# Side-chain changes in a minibinder against 6-carboxy-5,6,7,8-tetrahydropterin synthase

A tryptophan in a loop was the only aromatic residue of the site examined here, a surface of strands, helices and loops on 6-carboxy-5,6,7,8-tetrahydropterin synthase from Bdellovibrionales. The binder was an 85-residue minibinder. All structures and binding outcomes described here were computed, and none was measured.

Target sequence: MNTLIELTDSFSAAHLYHQPKWDQAKNDQEFGRCHTPHGHGHNYRVEVLFQAPPSLQTLEQGESSPELKTHQEALHEETRRLDHEHLNFVIPEFKNIVPTTENIARVLMERLQARKLPWAPTRLRLYEMNDLWVEVLA

Starting binder sequence: GPLRVEKIRRLSDNRAAVRVRLESGETVDLEAEFEGDNFIVRLSKGQPQLLSGDFISALNEIAVKVRAALDAPPDPDSKIVFNAQ

The predicted pose of the binder on its target:
């Protein structure tokens, strides 16, 4: 049995369905109504499953769990980098990649993996709406 | 250290709300879910900052107790299944 700890966060971001390699006509053809001059904003919710290690670190007397705080802070730092931002223009990964919900989820997972946290992220789910979400496996 | 599962409330066949009392006397509220071979622990944002090593080291014992409570038939006259040990 694998023991997983779910941590959650939320952020608001704007994005534009626009491939910078294409001219206006091709973007209009491929994205249609999703390609607007101003883009769209969403309130995202993210859920991440972290694999707790089989052995646990010994806490010093009087301390809260540093692993839980470390992981929650790491998740929040990554969502904060996206929060209140226009993803196409501000986030380096989205200079040439359309920030679809799937691509946003992949970038978040990759950034968490790059932190080399004591608990490995194994699954990230990103909700664009309560009934519209994507899932990335590690 | 001795861990007590003080309260289990069935949410579904595979989900429960759980209150755990640690050896320190501190309580932790969580939602447990079993998904295939996974035991998923969901903590509210206001609760996780109090997680101690005692809680984490006892996660397997918590999972066993919660699984046993969920496998028991639901009692239609009971609002709460309480398993203090």
């Amino acid at each position: 049995m694998n023991t997983l700890i779910e941590l959650t966060d939320s952020f608001s971001a704007a994005h534009l369905y626009h491939q910078p390699k294409w001219d206006q006509a091709k973007n209009d053809q491929e994205f249609g109504r999703c390609h607007t001059p101003h883009g769209h904003g969403h309130n995202y919710r993210v859920e991440v499953l972290f694999q707790a290690p089989p052995s646990l670190q010994t806490l010093e007397q009087g301390e809260s769990s540093p692993e839980l705080k470390t992981h929650q802070e790491a998740l929040h730092e990554e969502t904060r980098r996206l929060d209140h931002e226009h993803l196409n223009f501000v986030i380096p990964e989205f200079k040439n990649i359309v920030p679809t919900t799937e691509n946003i989820a992949r970038v978040l997972m990759e950034r968490l993996q790059a932190r080399k946290l004591p608990w490995a992220p194994t699954r990230l789910r990103l909700y664009e709406m309560n009934d519209l979400w994507v899932e990335v496996l590690a | 250290g001795p861990l007590r599962v003080e309260k289990i409330r069935r949410l579904s066949d595979n989900r429960a709300a759980v209150r755990v009392r640690l050896e320190s006397g501190e309580t932790v509220d969580l939602e447990a879910e079993f998904e295939g071979d996974n035991f998923i622990v969901r903590l509210s944002k206001g609760q996780p900052q109090l997680l101690s090593g005692d809680f984490i080291s006892a996660l397997n014992e918590i999972a066993v107790k919660v699984r046993a409570a969920l496998d028991a038939p639901p009692d239609p006259d009971s609002k709460i299944v309480f398993n203090a040990q």

The starting binder could not be placed on the target with confidence. Each mutant was made from the best design up to that point, called the working design, and every change refers to a binder residue.

## 1. F39->A

The change F39->A was predicted to be strongly stabilizing for binding. The binder now took up a defined position, with A39, in its fourth strand, resting against target M1 and making backbone hydrogen bonds to target N2 and L4. Such strand pairing needs no particular side chain, so these contacts did not explain why alanine helped. The mutant became the working design.

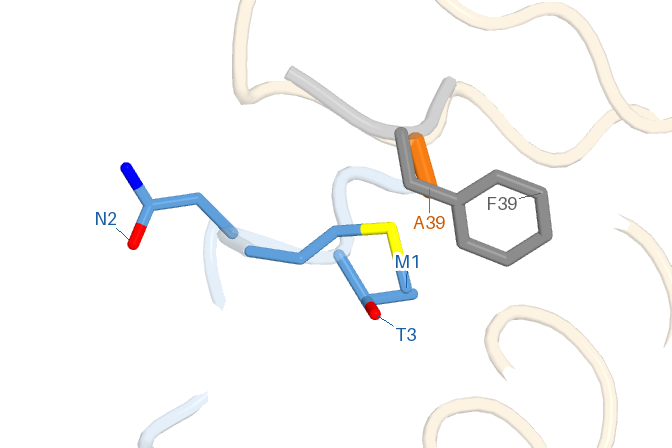
F39->A beside target M1, N2 and T3, with the old side chain in gray, the new one in orange and target residues in blue. Each close-up shows one of several predicted models, with close polar atoms joined by dashes; the discussion ignores those that don't recur across predictions.

## 2. G1->M, L3->V and I56->P

For the mutant carrying G1->M, L3->V and I56->P, modelled binding was stronger than that of the working design. Binder positions 1 and 3 made no lasting contact before or after. In the second helix, I56 had lain against target W119, whereas P56 reached target L68 as well. Binder I40 and L43 gained target L4 and I5, respectively, although L43 left L68. Proline's compact nonpolar ring may have suited this hydrophobic patch, but its effect was not isolated. All three changes were kept.

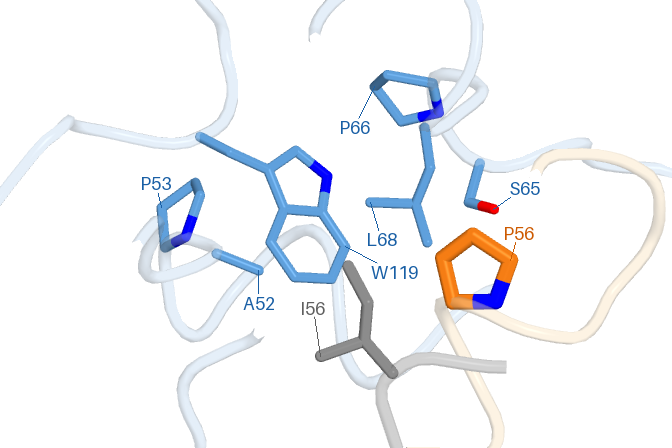
I56->P with target S65, P66, L68 and W119.

## 3. G53->E, D54->Y and A84->P

Where G53->E, D54->Y and A84->P were made, predicted affinity slipped. Binder G53 had grazed target S65, and E53 only brushed the target loop from G62 to S64, while positions 54 and 84 stayed out of contact. Binder L43 gained contacts, but P56 lost target L68 and W119, and binder L51 also left L68. That loss of nonpolar packing may have outweighed the gain. The changes were discarded.

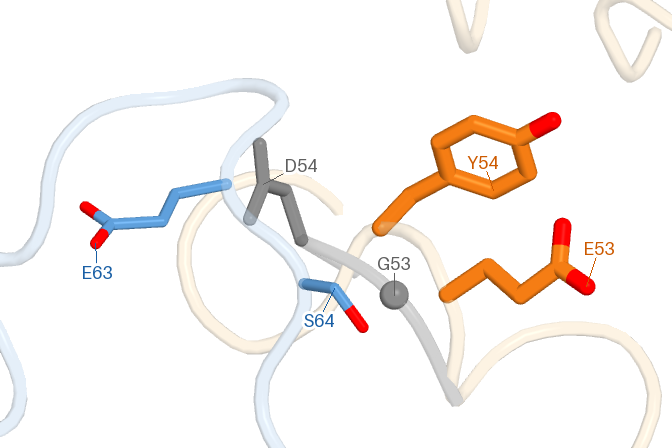
G53->E and D54->Y near target E63 and S64.

## 4. D37->E, K45->E and D54->Y

The combination of D37->E, K45->E and D54->Y was computed to be roughly neutral for binding. Binder loop residue 37 kept its backbone hydrogen bond to target N2 despite the longer side chain, and positions 45 and 54 remained unengaged. New contacts from binder L43 to target E6 and L7 perhaps offset packing lost at target L68. The working design was unchanged.

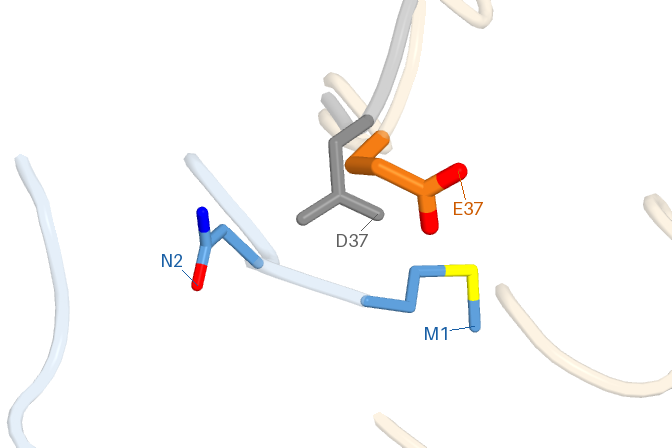
D37->E next to target M1 and N2.

## 5. D37->M, R42->M and N60->G

Binding of the D37->M, R42->M and N60->G mutant was predicted to be far weaker than that of the working design. No reliable complex emerged. Binder R42 had formed a salt bridge with target E6, binder N60 a hydrogen bond with target T3, and binder D37 a backbone bond with target N2. Methionine cannot replace arginine's charge, a plausible cause that could not be separated from the other changes. None was kept.

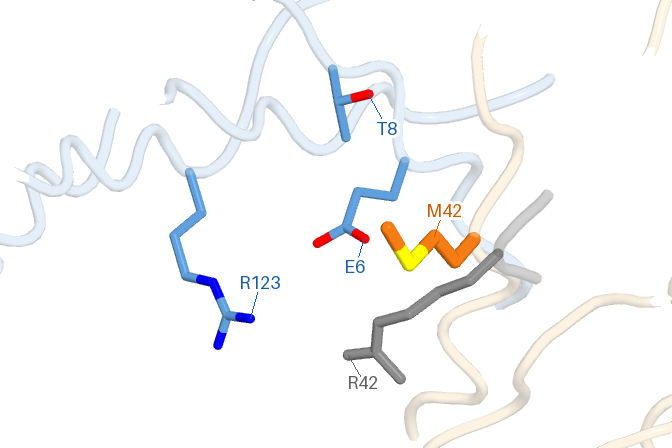
R42->M with target E6, T8 and R123.

## 6. E35->H, P56->A and S57->D

With E35->H, P56->A and S57->D, expected affinity fell sharply. The binder's placement became uncertain. Its E35, in the third strand, had paired with target R123, its P56 had covered target L68 and W119, and its S57 had skimmed target Q57, L59 and S65. A largely uncharged histidine would forfeit the salt bridge and alanine would offer less nonpolar surface, so either may have contributed. The mutant was set aside.

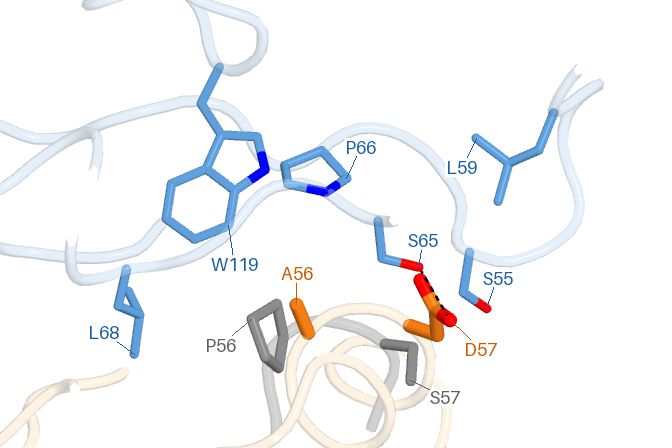
S57->D and P56->A near target L59, S65, L68 and W119.

## 7. D37->E, L43->K and A68->L

Together, D37->E, L43->K and A68->L were modelled as strongly destabilizing for binding. Binder residue 37 held its backbone bond, and residue 68 stayed off the interface. L43, in the binder's fourth strand, had rested on target I5, but lysine found no stable partner, and the binder moved and lost packing at target L68. A charge in a hydrophobic position was the likeliest cause, though it was not tested alone. The working design stood.

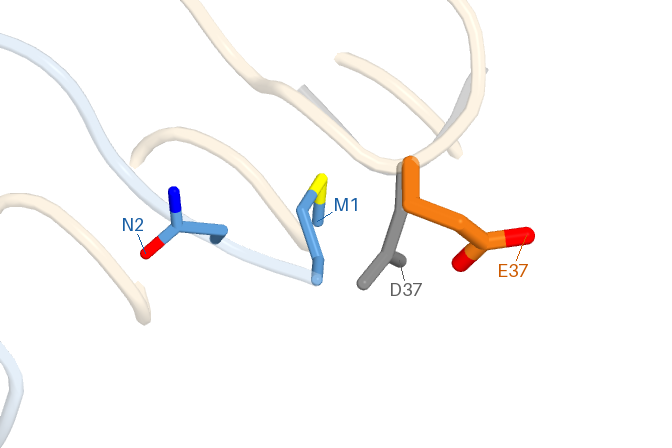
D37->E alongside target M1 and N2.

## 8. F34->V, V41->W and N60->T

The F34->V, V41->W and N60->T mutant was predicted to bind far more weakly than the working design. Each new residue retained the old partners: target M1 for V34, the backbone of target L4 and E6 for W41, and target T3 for T60. The binder nevertheless settled differently, and its P56 lost target L68 and W119. The bulk of tryptophan in the pairing strand may have displaced it. These changes were dropped.

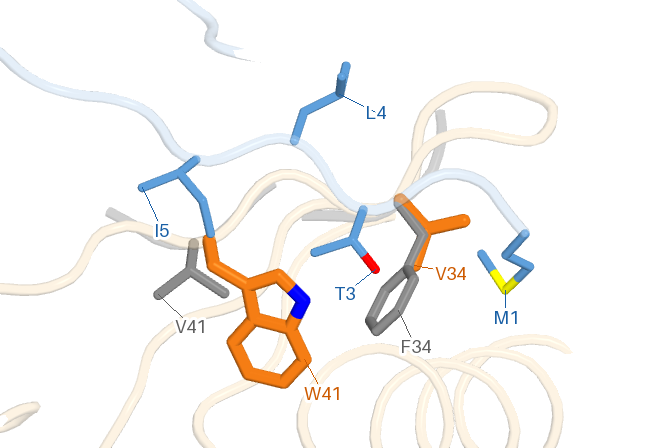
V41->W and F34->V with target M1, T3, L4 and I5.

## 9. A39->F, K45->E and E61->D

Where A39->F, K45->E and E61->D were made, computed affinity climbed. The restored F39 had the same partners as alanine, E45 came lightly against target T8 and R45, and position 61 remained unengaged. The binder repositioned, bringing its P2 and V3 to target Q61 and its L43 to target L68. Its P56 left target L68 and W119, and its N60 left target T3.

Phenylalanine, unfavorable in the starting sequence, was thus compatible with an improvement here, which suggested that its effect depended on the rest of the binder. All three changes were carried forward.

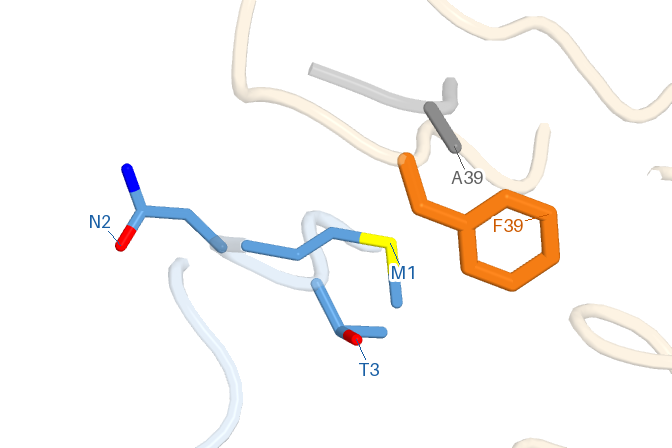
A39->F beside target M1, N2 and T3.

## 10. S52->A, G53->E and D54->Y

The set S52->A, G53->E and D54->Y was predicted to be stabilizing for binding. Binder A52 lightly met target L68, where serine had made no lasting contact. E53 kept glycine's backbone bond to target S65 and added packing against target S64, and Y54 also lay against S64, whereas D54 had met target G62. The larger side chains may have covered this loop more fully.

G53->E and D54->Y had also appeared in the unfavorable mutant 3, so the different background or the accompanying change probably mattered. This mutant became the working design.

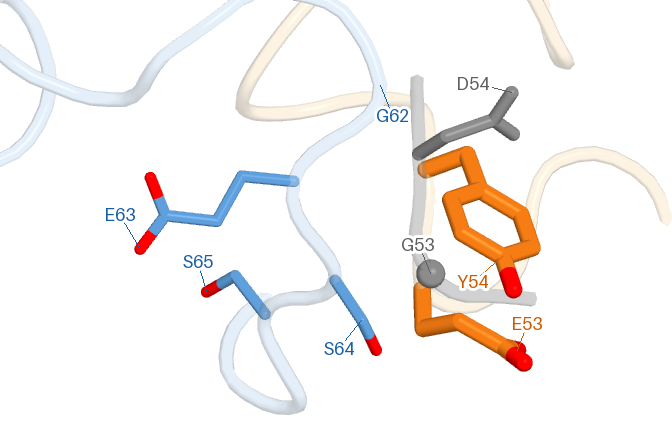
G53->E and D54->Y along target G62, E63, S64 and S65.

## 11. N60->G

Modelled binding of the N60->G mutant was about on par with that of the working design. N60, in the binder's second helix, had leaned on target Q57 and hydrogen-bonded to its backbone, and glycine did neither. These contacts therefore seemed dispensable in this background. The change was not adopted.

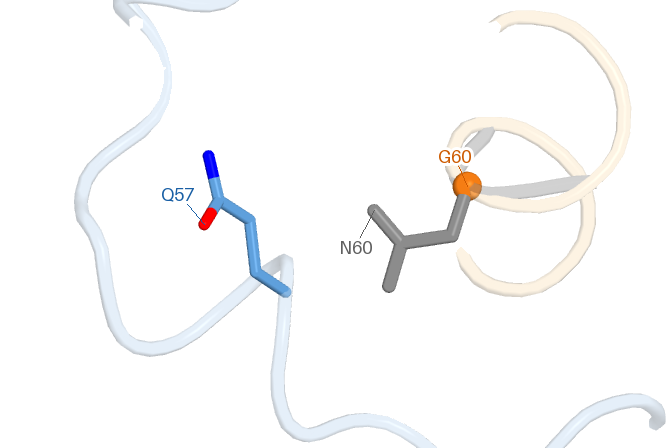
N60->G opposite target Q57.

## 12. D37->E, F39->A and A63->L

With D37->E, F39->A and A63->L, predicted affinity dropped steeply. Binder positions 37 and 39 kept their partners, and position 63 exchanged a glancing contact with target M1 for one with target T3. Despite gains elsewhere, binder M1, P2 and E53 lost their packing against target Q61, G62 and S64, which suggested a looser hold on that loop. The working design was retained.

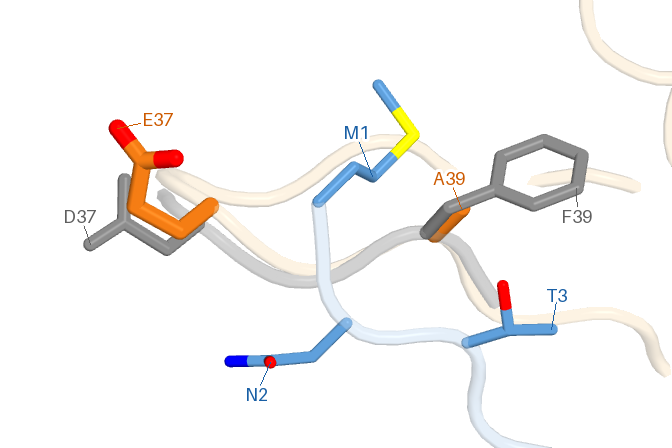
F39->A and D37->E near target M1, N2 and T3.

## 13. F39->A

Made alone in this background, F39->A was computed to be strongly destabilizing for binding. Alanine still met target M1 and paired with target N2 and L4. Farther along, however, binder E45 lost the hydrogen bonds it had by now formed with target T8 and S10, while binder L43 and N60 returned to their earlier target partners, I5 and T3.

The change that had greatly helped the starting sequence thus had the opposite effect here. The aromatic ring may have supported an arrangement available only after the intervening changes. F39 was kept.

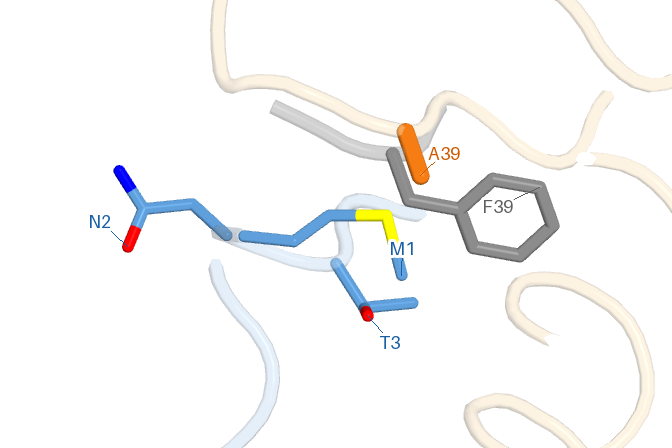
F39->A with target M1, N2 and T3.

## 14. R10->K, D37->E and F39->A

The R10->K, D37->E and F39->A mutant was expected to bind far more weakly than the working design. Binder position 10 lay off the interface, and positions 37 and 39 held their local contacts. Binder E45 again lost its bonds to target T8 and S10, and binder P2 left target G62. Judging from mutant 13, F39->A could have accounted for the decline, and the two conservative changes did not offset it. Nothing was carried forward.

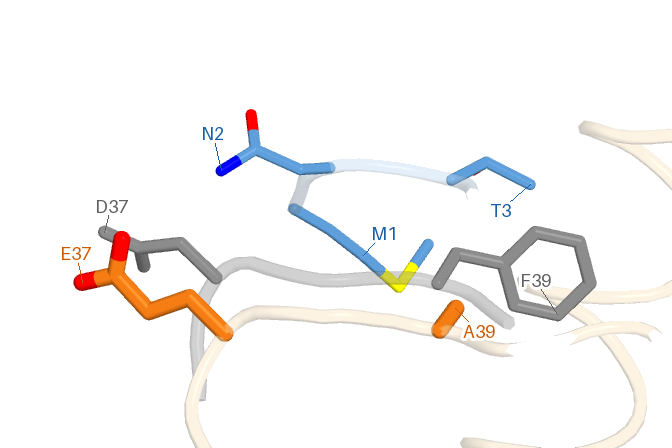
F39->A and D37->E beside target M1, N2 and T3.

## 15. F39->A, S44->P and I80->Q

Where F39->A, S44->P and I80->Q were made, modelled affinity fell a long way. Binder A39 kept the same partners, P44 gave up serine's faint contact with target T8, and position 80 remained unengaged. The binder moved, losing packing at target Q61 and G62 and the backbone bond from its L43 to target E6. Proline may have distorted the end of the strand, although F39->A alone had already been very costly. The mutant was discarded.

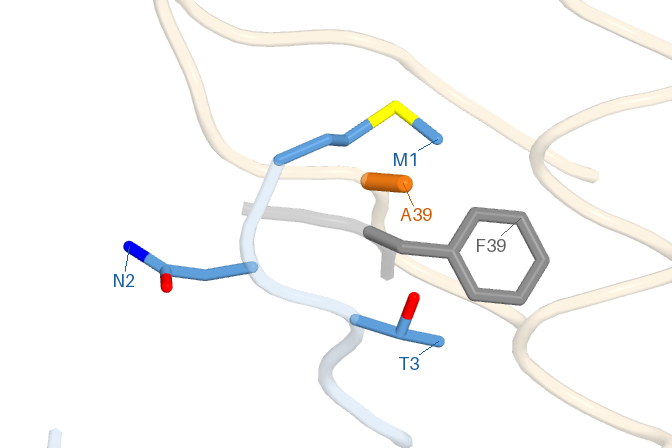
F39->A next to target M1, N2 and T3.

## 16. N38->T, F39->Q and E45->S

The changes N38->T, F39->Q and E45->S were predicted to be strongly destabilizing for binding. Binder T38 preserved the hydrogen bond to target N2 and the packing with target L4, and Q39 kept phenylalanine's partners. S45 lost all of glutamate's contacts with target T8, D9 and S10. Serine may have been too short, and polar glutamine a poor substitute beside target M1, but the effects were not separated. The working design stood.

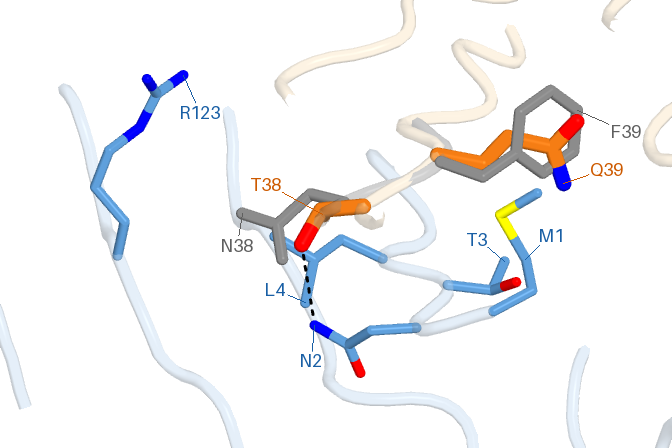
F39->Q and N38->T with target M1, N2, L4 and R123.

## 17. I40->Q, D61->A and A63->G

For the I40->Q, D61->A and A63->G mutant, computed binding was far weaker than that of the working design. No dependable placement was found. I40, in the binder's pairing strand, had sat against target L4, whereas binder D61 and A63 had only grazed target Q61 and M1. Lost hydrophobic contact across the strands was one possible cause, and a second helix loosened by glycine was another. The changes were dropped.

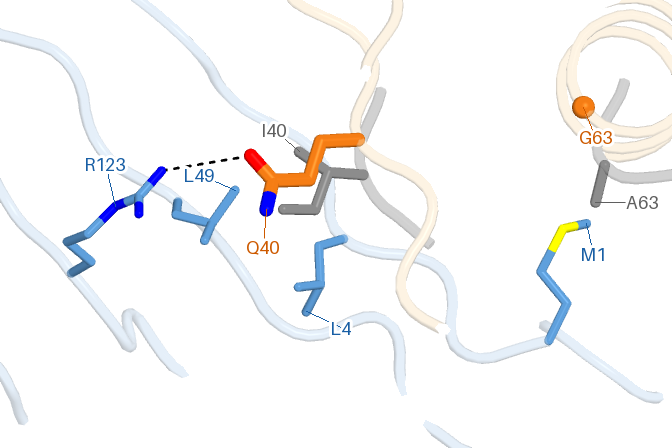
I40->Q and A63->G near target M1, L4, L49 and R123.

## 18. F34->L, P48->F and S57->F

With F34->L, P48->F and S57->F, predicted affinity declined sharply. The complex could no longer be modelled with confidence. Binder S57 had nestled against target L59 and Q61 to E63, hydrogen-bonding to the backbone of G62 and E63. Phenylalanine has no hydroxyl and was probably too large for that space. Binder P48 had also rested on target L68 and Q72, and binder F34 had brushed target M1, so the cause remained uncertain. None of the changes was kept.

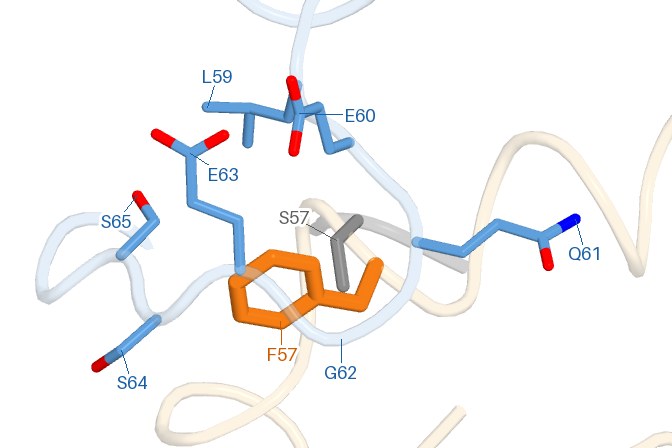
S57->F, overlaid on the working design's placement, with target residues L59 to S65.

## 19. Q47->I

The change Q47->I was modelled as roughly neutral for binding. Glutamine, in the binder's first helix, had made no lasting contact, whereas isoleucine lay against target L68 and Q72. Binder P48 lost those same partners, so one nonpolar contact appeared simply to replace another. The change was not adopted.

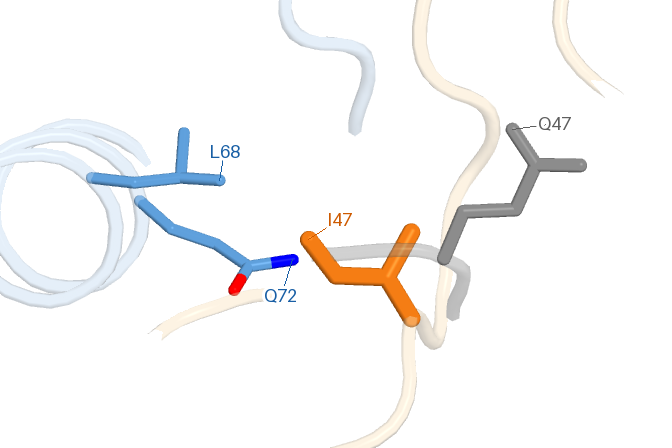
Q47->I beside target L68 and Q72.

## The final design and the target's preferences

Mutant 10 was the best design overall and was predicted to bind far better than the start, with a confidently modelled interface. It carried G1->M, L3->V, K45->E, S52->A, G53->E, D54->Y, I56->P and E61->D, with position 39 returned to phenylalanine.

Final binder sequence: MPVRVEKIRRLSDNRAAVRVRLESGETVDLEAEFEGDNFIVRLSEGQPQLLAEYFPSALNDIAVKVRAALDAPPDPDSKIVFNAQ

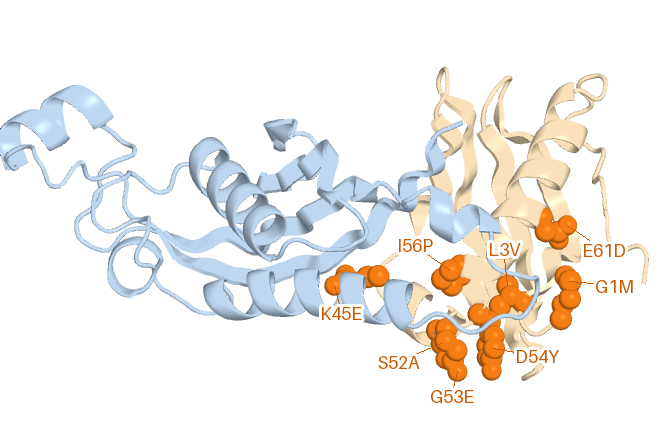
The final complex, with the target in pale blue, the binder in pale orange and side chains that differ from the start as orange spheres.

The predictions favored a binder whose residues 37 to 43 paired through the backbone with target N2, L4 and E6. Nonpolar side chains lined this stretch: F39 against target M1, I40 against target L4, and L43 against target L7 and L68. Only position 39 among these was tested alone, and phenylalanine was strongly preferred in the final background although alanine had been preferred at the start. Charged residues completed this region, with binder E35 and R42 bridging to target R123 and E6, and binder E45 hydrogen-bonding to target T8 and S10.

The favored design also covered the target from L56 to Q72. It placed compact nonpolar P48 and P56, together with F55, against target L68, the larger E53 and Y54 against target S64, and a small hydrogen-bonding S57 in the target loop. The side chain of binder N60 appeared dispensable, and isoleucine at binder position 47 brought no net gain.

On evidence from combined changes, the predictions argued against polar or charged residues at binder positions 40 and 43, bulky aromatics at 41, 48 and 57, and loss of the charged side chains at 35, 42 and 45. They favored side chains that let the binder hold the target's strand and its loop at the same time.